# Substitutions in a nanobody against a Leptospira ParA family protein

The target is a ParA family protein from Leptospira.

Target sequence: MKIITVASLKGGVGKTTLSIFLSLALQSAKKKILAIDLDHNNNLTDFFLRDEEVDTIQEKSIGRVLKGALPIQESIFKSPLNVDIIPSVPELSQIAFELLFDTAAPLRFDSMLRNLKYDFVLIDTPPAISFELSCGLHVADTVLCPVGYSRWNIQGYSILESKVKRAGENKLFIGVPSSVTDKRVETLREGGLSLTKALIHKSEAIATASDSGKPLKEGSTSAEEFRILAKEIAKI

Starting nanobody, numbered sequentially along the chain: QLQLVESGGGLVQAGGSMRLSCAASGTIIDYAIGWHRQAPGKQRELVAKISEKGINYDDSVKGRFTISRDNTKNTVYLQMNSLKVEDTAVYYCAAADGDIFAGAYWGQGTQVTVSS

Folding the sequences together gives this model.
């Protein structure tokens, strides 16, 4: 089982989009996938569990797992798209504050995950230094950081790289060129970052699919780019 | 690097009051600040914490202790009322921004002794 955490210190750079469509691409390769929403903005949850009852999500959310109030197996939902999910709710931000000095909480979370039977676990994290991000980095085998061409995105990459090294020396940290043009990719690859060969071009189809809760159109350019990324990530 | 210095500890009789201060060397607005205590032979425990997201207390001190901060002085206070012998410990101030792998910044501690 491989645990992949998607992280960024800047909002609006395609973090949740990467989490969504990478998990769907891995599922299409007949892998058993668990997605975990560690972001109180709950965009990953909104994508996969649009028709689920709000009270049921509240009772079985990741915050309850992290505080030890719910066994992790009882928080797993089956989504209509065959990606299992542990959801988030806005209250996760307050629960994370309650756990801020609980140094055992990331260890408990890691132990609970290692007992599950999935090919891949994908974890979406908030776009800020936080307890939730720390939990995601602690449990990860690989950390993916979406990278576009911006000063803030490059600064965030370096800060995250340092935190991943601090979380464990055997963890892999890799940038994913995301929401890019061909021109920007050339500049980005010259910058000395550790990047995937796969890239995700800027596309309105990705935003439309994300907003509508739908997979990317089969055979589309964007769907193929995520398939190539999934194949690359599966090999590391 | 943020430095923290606690003050205000000492000897007090049971039922008494004491106020601890935690002075920071720089701005604390982006940190959660926690007061912890360690009694002899026991593990360090969180007593109270404060940030922009709110305030939280351990059940053992609710209603007796009050945490507050002054961002203009970069100082956090712990007002301790109705003190009990069980409150005897070294009290530590800590600052954290959610990066649990970087660890918290810790003060050196101040002794609080509650006599019966």
């Amino acid at each position: 089982m491989k645990i992949i955490t998607v992280a960024s210190l800047k909002g609006g750079v395609g973090k949740t989009t990467l989490s969504i469509f990478l998990s769907l691409a891995l599922q299409s390769a007949k892998k058993k996938i668990l997605a975990i929403d560690l972001d109180h903005n709950n965009n990953l949850t909104d994508f996969f569990l649009r028709d689920e009852e709000v009270d049921t999500i509240q009772e079985k959310s990741i915050g309850r797992v992290l505080k030890g109030a719910l066994p992790i197996q009882e928080s797993i939902f089956k989504s209509p798209l065959n990606v299992d999910i542990i959801p988030s709710v806005p209250e996760l931000s307050q629960i994370a504050f309650e756990l801020l000095f609980d140094t055992a909480a990331p260890l408990r979370f890691d132990s609970m995950l290692r007992n599950l039977k999935y090919d891949f676990v994908l974890i979406d994290t908030p776009p800020a230094i936080s307890f939730e991000l720390s939990c995601g980095l602690h449990v990860a085998d690989t950390v993916l950081c979406p990278v576009g061409y911006s000063r803030w995105n490059i600064q965030g990459y370096s800060i995250l790289e340092s935190k991943v090294k601090r979380a464990g020396e055997n963890k892999l940290f890799i940038g994913v060129p995301s929401s890019v043009t061909d021109k920007r990719v050339e500049t980005l690859r010259e910058g000395g970052l550790s990047l995937t060969k796969a890239l995700i071009h800027k596309s309105e189809a990705i935003a439309t699919a994300s907003d509508s809760g739908k997979p990317l159109k089969e055979g589309s350019t964007s769907a193929e780019e995520f398939r190539i990324l999934a194949k690359e990530i599966a090999k590391i | 690097q943020l430095q923290l210095v606690e003050s205000g500890g000492g000897l007090v009789q049971a039922g008494g009051s004491m106020r601890l201060s935690c002075a920071a060397s720089g701005t604390i607005i982006d940190y959660a600040i926690g007061w912890h205590r360690q009694a002899p032979g026991k593990q360090r425990e969180l007593v109270a914490k404060i940030s922009e997201k709110g305030i939280n207390y351990d059940d053992s001190v609710k209603g007796r202790f009050t945490i507050s901060r002054d961002n203009t002085k970069n100082t956090v206070y712990l007002q301790m009322n109705s003190l009990k012998v069980e409150d005897t410990a070294v009290y530590y101030c800590a600052a954290a921004d959610g990066d649990i792998f970087a660890g918290a910044y810790w003060g050196q501690g101040t002794q609080v002794t509650v006599s019966s």

All structures and binding effects described here are computed predictions, not laboratory measurements.

## Step 1: Gly54→Phe

With Gly54→Phe in CDR2, the nanobody is expected to be a stronger binder. Glycine only grazes target Phe97, whereas the new ring lies against target Ser93, Gln94 and Phe97. Binder Asn56 also reaches Phe97, while binder Lys53 loses its contacts with Ser93 and Phe97. Covering this helical surface probably outweighs the losses. The variant becomes the template, the design on which further substitutions are made.

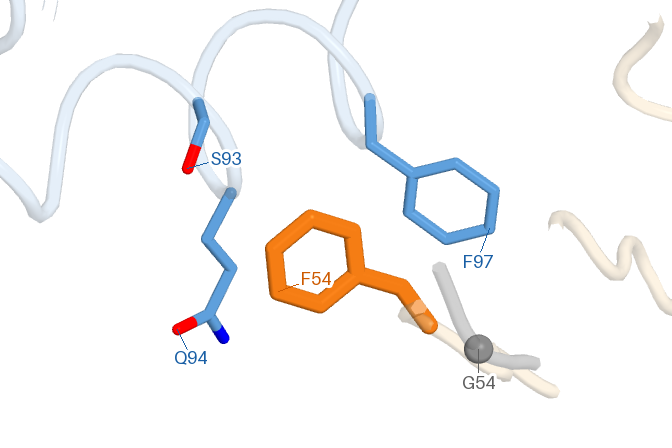
Gly54→Phe beside target Ser93, Gln94 and Phe97, with the old residue gray, the new one orange and the target's residues blue. Dashes in these pictures mark polar contacts in a single prediction; the text follows the consensus of the predictions, so the two can differ.

## Step 2: Phe54→Leu, Ala96→Asp, Phe101→Asn

The predicted effect of binder Phe54→Leu, Ala96→Asp and Phe101→Asn is strongly negative. In the template, Ala96 meets target Leu100 and Phe101, and the binder's own Phe101 rests against target Ser134, Leu137, His138, Arg166 and Ala167. The variant cannot be placed reliably. Losing two aromatic rings and putting a charge against nonpolar residues could each contribute.

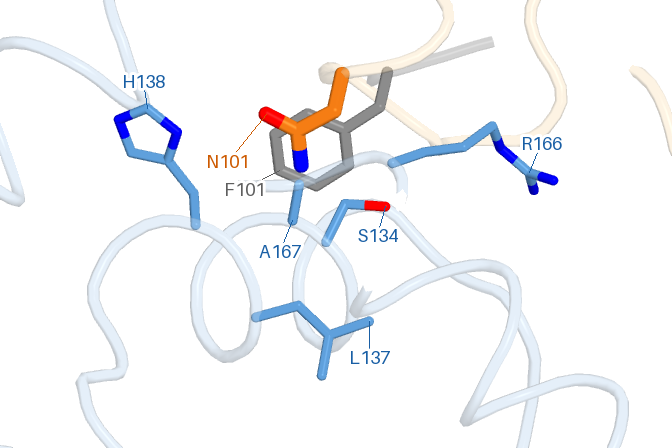
Binder Phe101→Asn with target Ser134, Leu137, His138, Arg166 and Ala167.

## Step 3: Gly34→Ile

Gly34→Ile in CDR1 is expected to give a much weaker binder. Glycine lightly brushes target Phe101, and isoleucine yields no dependable binding geometry. A branched side chain may take up room that the target's ring needs.

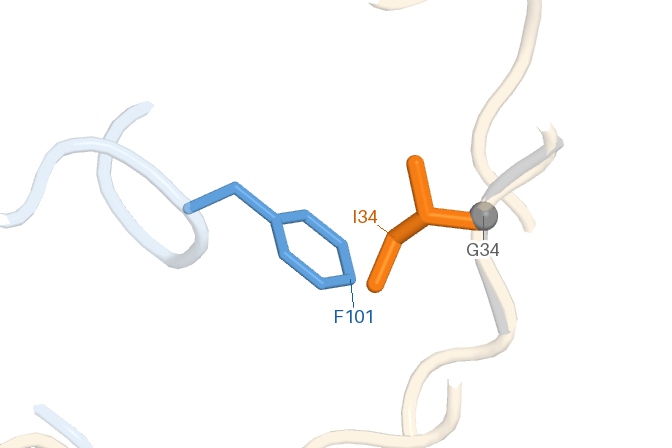
Gly34→Ile near target Phe101, with the variant superimposed on the template's pose.

## Step 4: Gly98→Ile

For Gly98→Ile in CDR3, the predicted effect is negative. Isoleucine keeps glycine's backbone hydrogen bond to target Ser134 and adds contacts with target Ile129 and Ser130, but binder Phe101 loses touch with target Arg166. The loop may fit best with glycine's small size and backbone freedom.

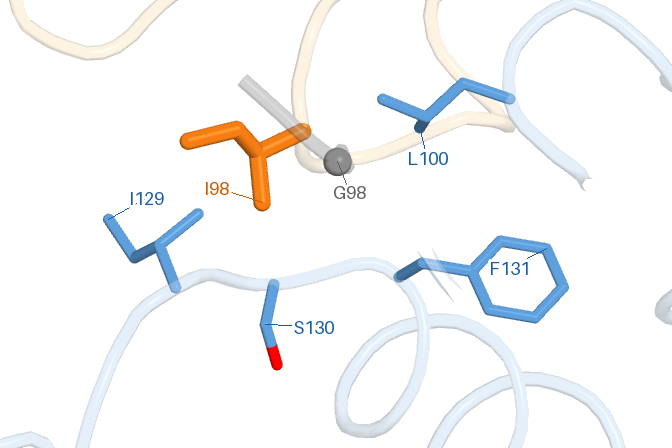
Gly98→Ile among target Leu100, Ile129, Ser130 and Phe131.

## Step 5: Lys49→Val, Phe54→Gly, Asn56→Phe

The variant carrying Lys49→Val, Phe54→Gly and Asn56→Phe is expected to be a weaker binder. Valine still touches target Phe97 but lacks lysine's hydrogen bonds to the backbone of target Phe97 and Glu98, and its contact with target Phe101. Gly54 gives up the packing gained in step 1, while Phe56 meets Phe97 as asparagine does. Step 1 suggests that removing the ring explains part of the decline.

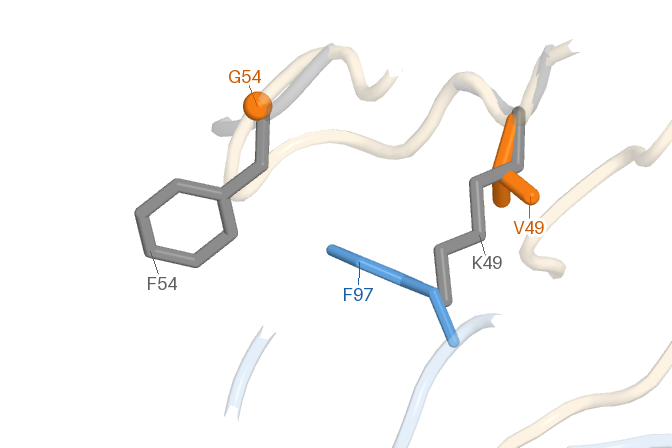
Lys49→Val and Phe54→Gly around target Phe97, with the template superimposed on the variant's pose.

## Step 6: Ser51→Asn, Asp97→Thr, Ala104→Ile

Together, Ser51→Asn, Asp97→Thr and Ala104→Ile have a positive predicted effect. Ile104 presses against target Phe101, which alanine hardly reaches, and Asn51 keeps serine's contact with target Phe97. Binder position 97 trades packing against target Ile129 for a glancing contact with target Leu100. Elsewhere, binder Ala32 meets Leu100, and binder Gly98 gains a backbone hydrogen bond with target Phe131. Better enclosure of target Phe101 may help, although no substitution is tested alone. All three enter the template.

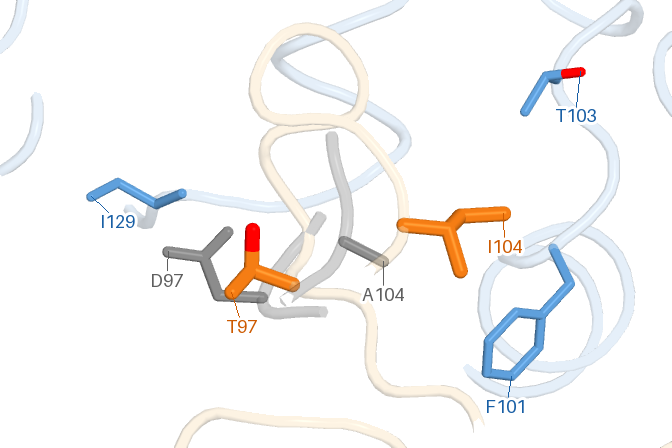
Asp97→Thr and Ala104→Ile with target Phe101, Thr103 and Ile129.

## Step 7: Gly34→Leu

A much weaker binder is expected from Gly34→Leu. Leucine makes fuller contact with target Phe101 than glycine does, but binder His36 and Lys49 both lose that ring, and Ala32 loses target Leu100. As in step 3, added bulk seems to crowd the space the ring occupies.

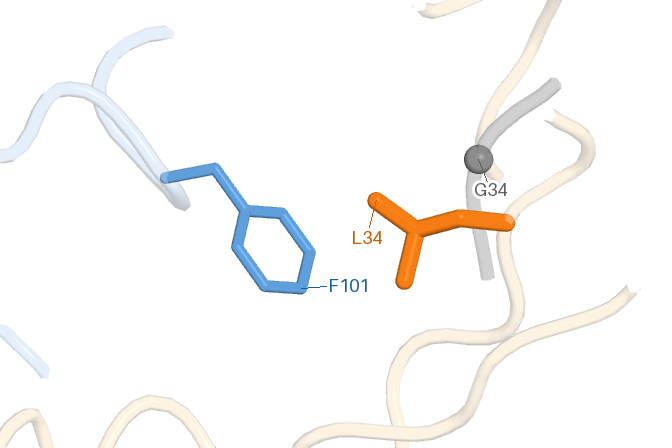
Gly34→Leu next to target Phe101.

## Step 8: Ile50→Met, Ile55→Asp, Phe101→Leu

The predicted effect is negative when binder Ile50→Met, Ile55→Asp and Phe101→Leu are combined. Positions 50 and 55 only skim target Phe97, before and after. Leu101 retains the ring's contacts with target Ser134 and Ala167 but not His138, and binder Ala96 loses target Leu100. Leucine may fill its site less well, though the CDR2 substitutions could also disturb the nanobody itself.

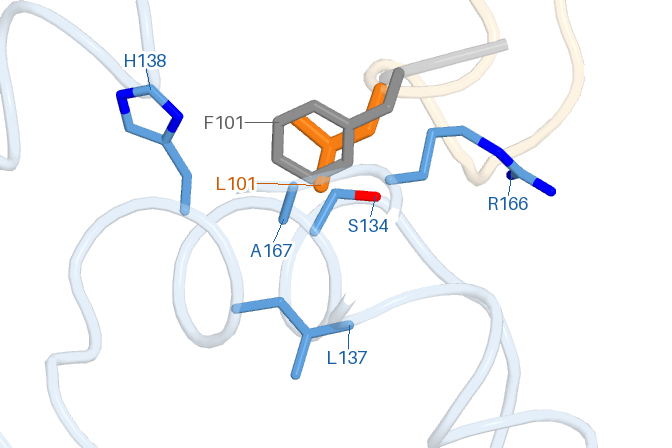
Binder Phe101→Leu with target Ser134, Leu137, His138, Arg166 and Ala167.

## Step 9: Asp99→Ser

Asp99→Ser in CDR3 has a strongly negative predicted effect. Aspartate forms a salt bridge with target Lys163, which neutral serine cannot replace, and the variant has no reliable placement. Because this is the only substitution, the result suggests that the charge pair helps anchor the loop.

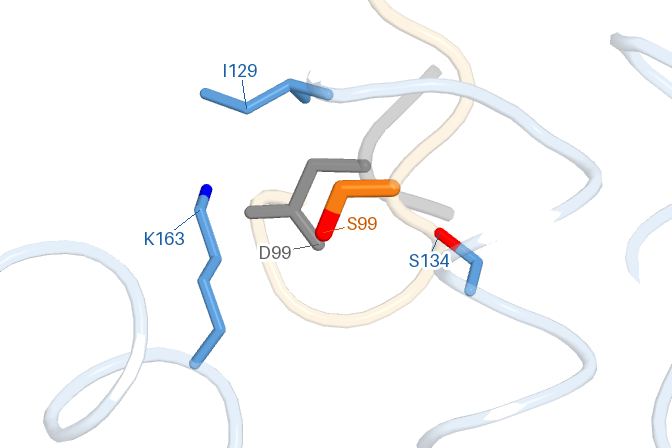
Asp99→Ser with target Ile129, Ser134 and Lys163.

## Step 10: Gly34→Ala, Gly98→His, Asp99→Glu

With Gly34→Ala, Gly98→His and Asp99→Glu, the design is expected to be a weaker binder. Ala34 contacts target Phe101 more fully, and Glu99 pairs with target Arg166 as well as Lys163. His98 touches target Leu100 and Ser130 but loses glycine's backbone hydrogen bonds to target Phe131 and Ser134. Binder Ala32, Ala94 and Ala96 also lose nonpolar contacts. Earlier steps make both glycine replacements plausible causes, and the effect of glutamate stays unresolved.

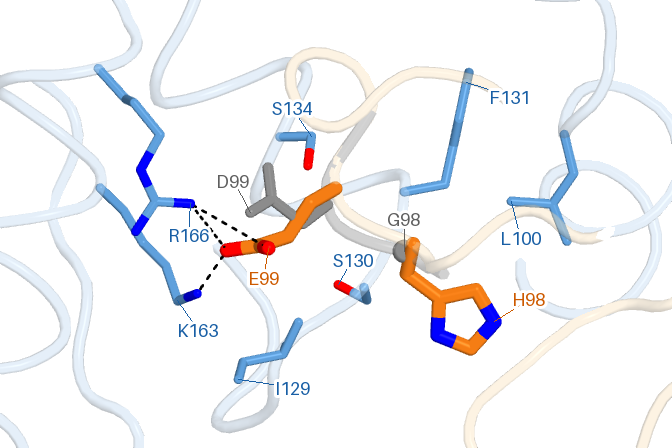
Gly98→His and Asp99→Glu with target Leu100, Ile129, Ser130, Phe131, Ser134, Lys163 and Arg166.

## Step 11: Ala94→Gly, Asp99→Lys, Ile104→Leu

Ala94→Gly, Asp99→Lys and Ile104→Leu are expected to produce a far weaker binder. In the template, Ala94 and Ile104 touch target Phe101, and Asp99 pairs with target Lys163. The variant gives no trustworthy complex to compare. Replacing a salt bridge with like charges is a likely cause, consistent with step 9, but altered packing may contribute.

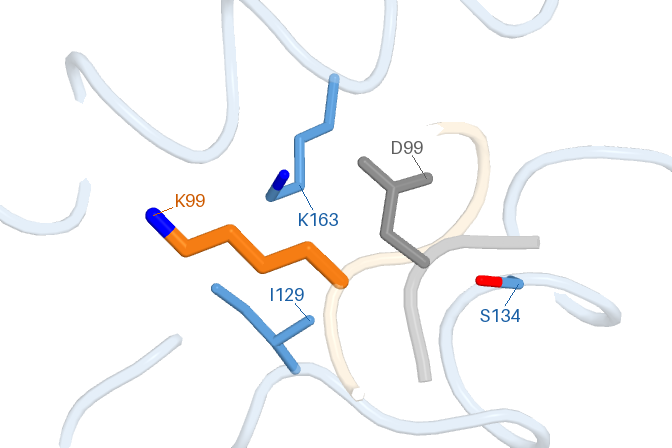
Asp99→Lys near target Ile129, Ser134 and Lys163, with the variant superimposed on the template's pose.

## Step 12: Phe54→Trp

The predicted effect of Phe54→Trp is positive. Tryptophan lies against the same target residues, Ser93, Gln94 and Phe97, while binder Ala32 loses target Leu100 and Asn56 loses target Phe97. The contacts alone do not explain the gain, though the larger ring may cover the helix more completely. Trp54 joins the template.

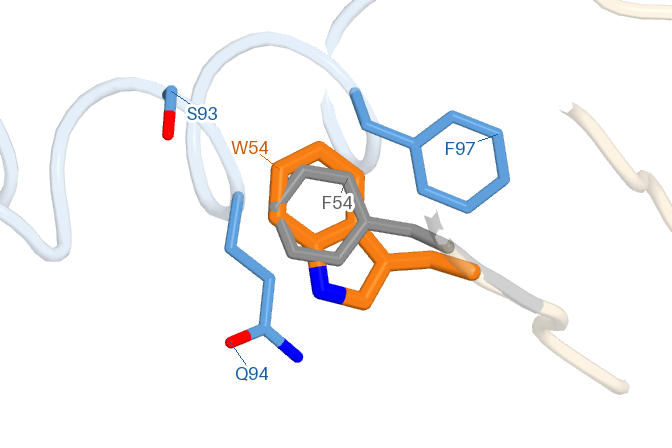
Phe54→Trp beside target Ser93, Gln94 and Phe97.

## Step 13: Ile100→Gln

Binder Ile100→Gln has an essentially neutral predicted effect. Glutamine keeps the packing against target Phe131 and Ser134 and the backbone hydrogen bond to Ser134. It exchanges contact with target Pro106 for a hydrogen bond to the backbone of target Leu100, while binder Asp99 loses a salt bridge to target Arg166. Gains and losses appear to balance, and the template keeps isoleucine.

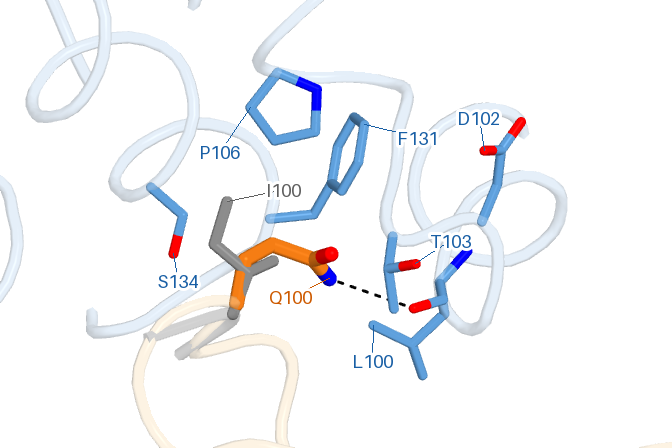
Ile100→Gln among target Leu100, Asp102, Thr103, Pro106, Phe131 and Ser134.

## Step 14: Gly98→Tyr

The Gly98→Tyr variant is expected to be a weaker binder. Tyrosine preserves the backbone hydrogen bonds to target Phe131 and Ser134 and adds contacts with target Leu100 and Ser130, but binder Asp99 no longer packs against target Lys163. As in step 4, a side chain here may shift neighbouring loop residues unfavorably.

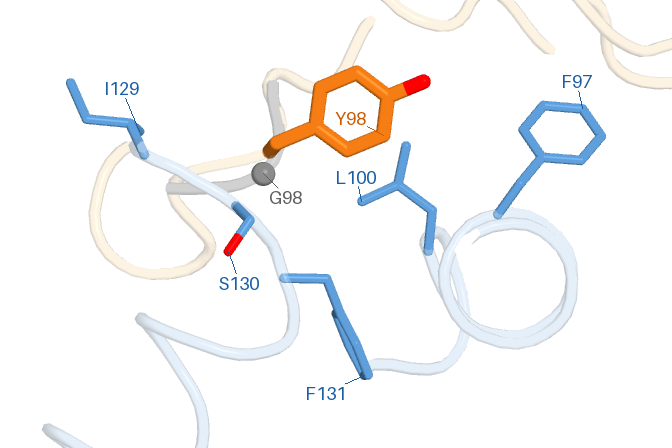
Gly98→Tyr among target Phe97, Leu100, Ile129, Ser130 and Phe131.

## Final design and target preferences

The best design is the template from step 12, which differs from the start by Ser51→Asn, Gly54→Trp, Asp97→Thr and Ala104→Ile. It is expected to be a much stronger binder than the starting nanobody, with moderate confidence in its modelled interface.

Final sequence: QLQLVESGGGLVQAGGSMRLSCAASGTIIDYAIGWHRQAPGKQRELVAKINEKWINYDDSVKGRFTISRDNTKNTVYLQMNSLKVEDTAVYYCAAATGDIFAGIYWGQGTQVTVSS

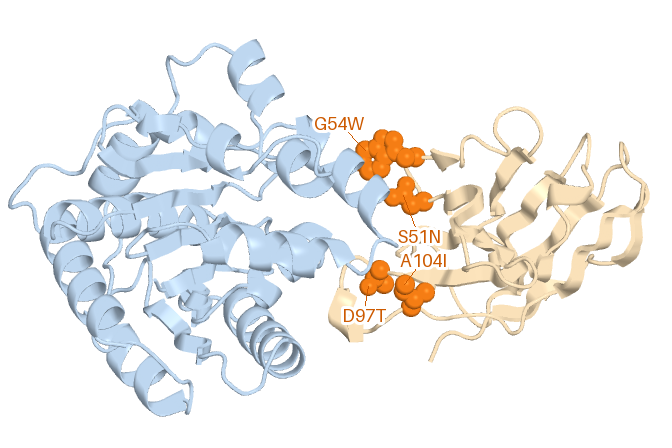
The final complex, with the target pale blue, the binder pale orange and side chains that differ from the start as orange spheres.

The predictions favor a large aromatic residue at binder position 54, tryptophan above phenylalanine, covering target Ser93, Gln94 and Phe97. Nearby, the best design keeps Lys49 hydrogen-bonded to the target backbone. Target Phe101 is surrounded by binder His36, Lys49, Ala94, Ala96 and Ile104, with Gly34 apparently leaving it room. Ile104 is supported only in combination with Asn51 and Thr97.

In CDR3, the predictions favor glycine at 98 and a negatively charged aspartate at 99, facing target Lys163. Position 100 accepts isoleucine or glutamine. An aromatic ring at binder position 101, against target Ser134, Leu137, His138 and Ala167, also appears preferable, though that evidence comes from combined substitutions. The changes to avoid are bulky side chains at 34 or 98, even where they add contacts, and removal or reversal of the charge at 99.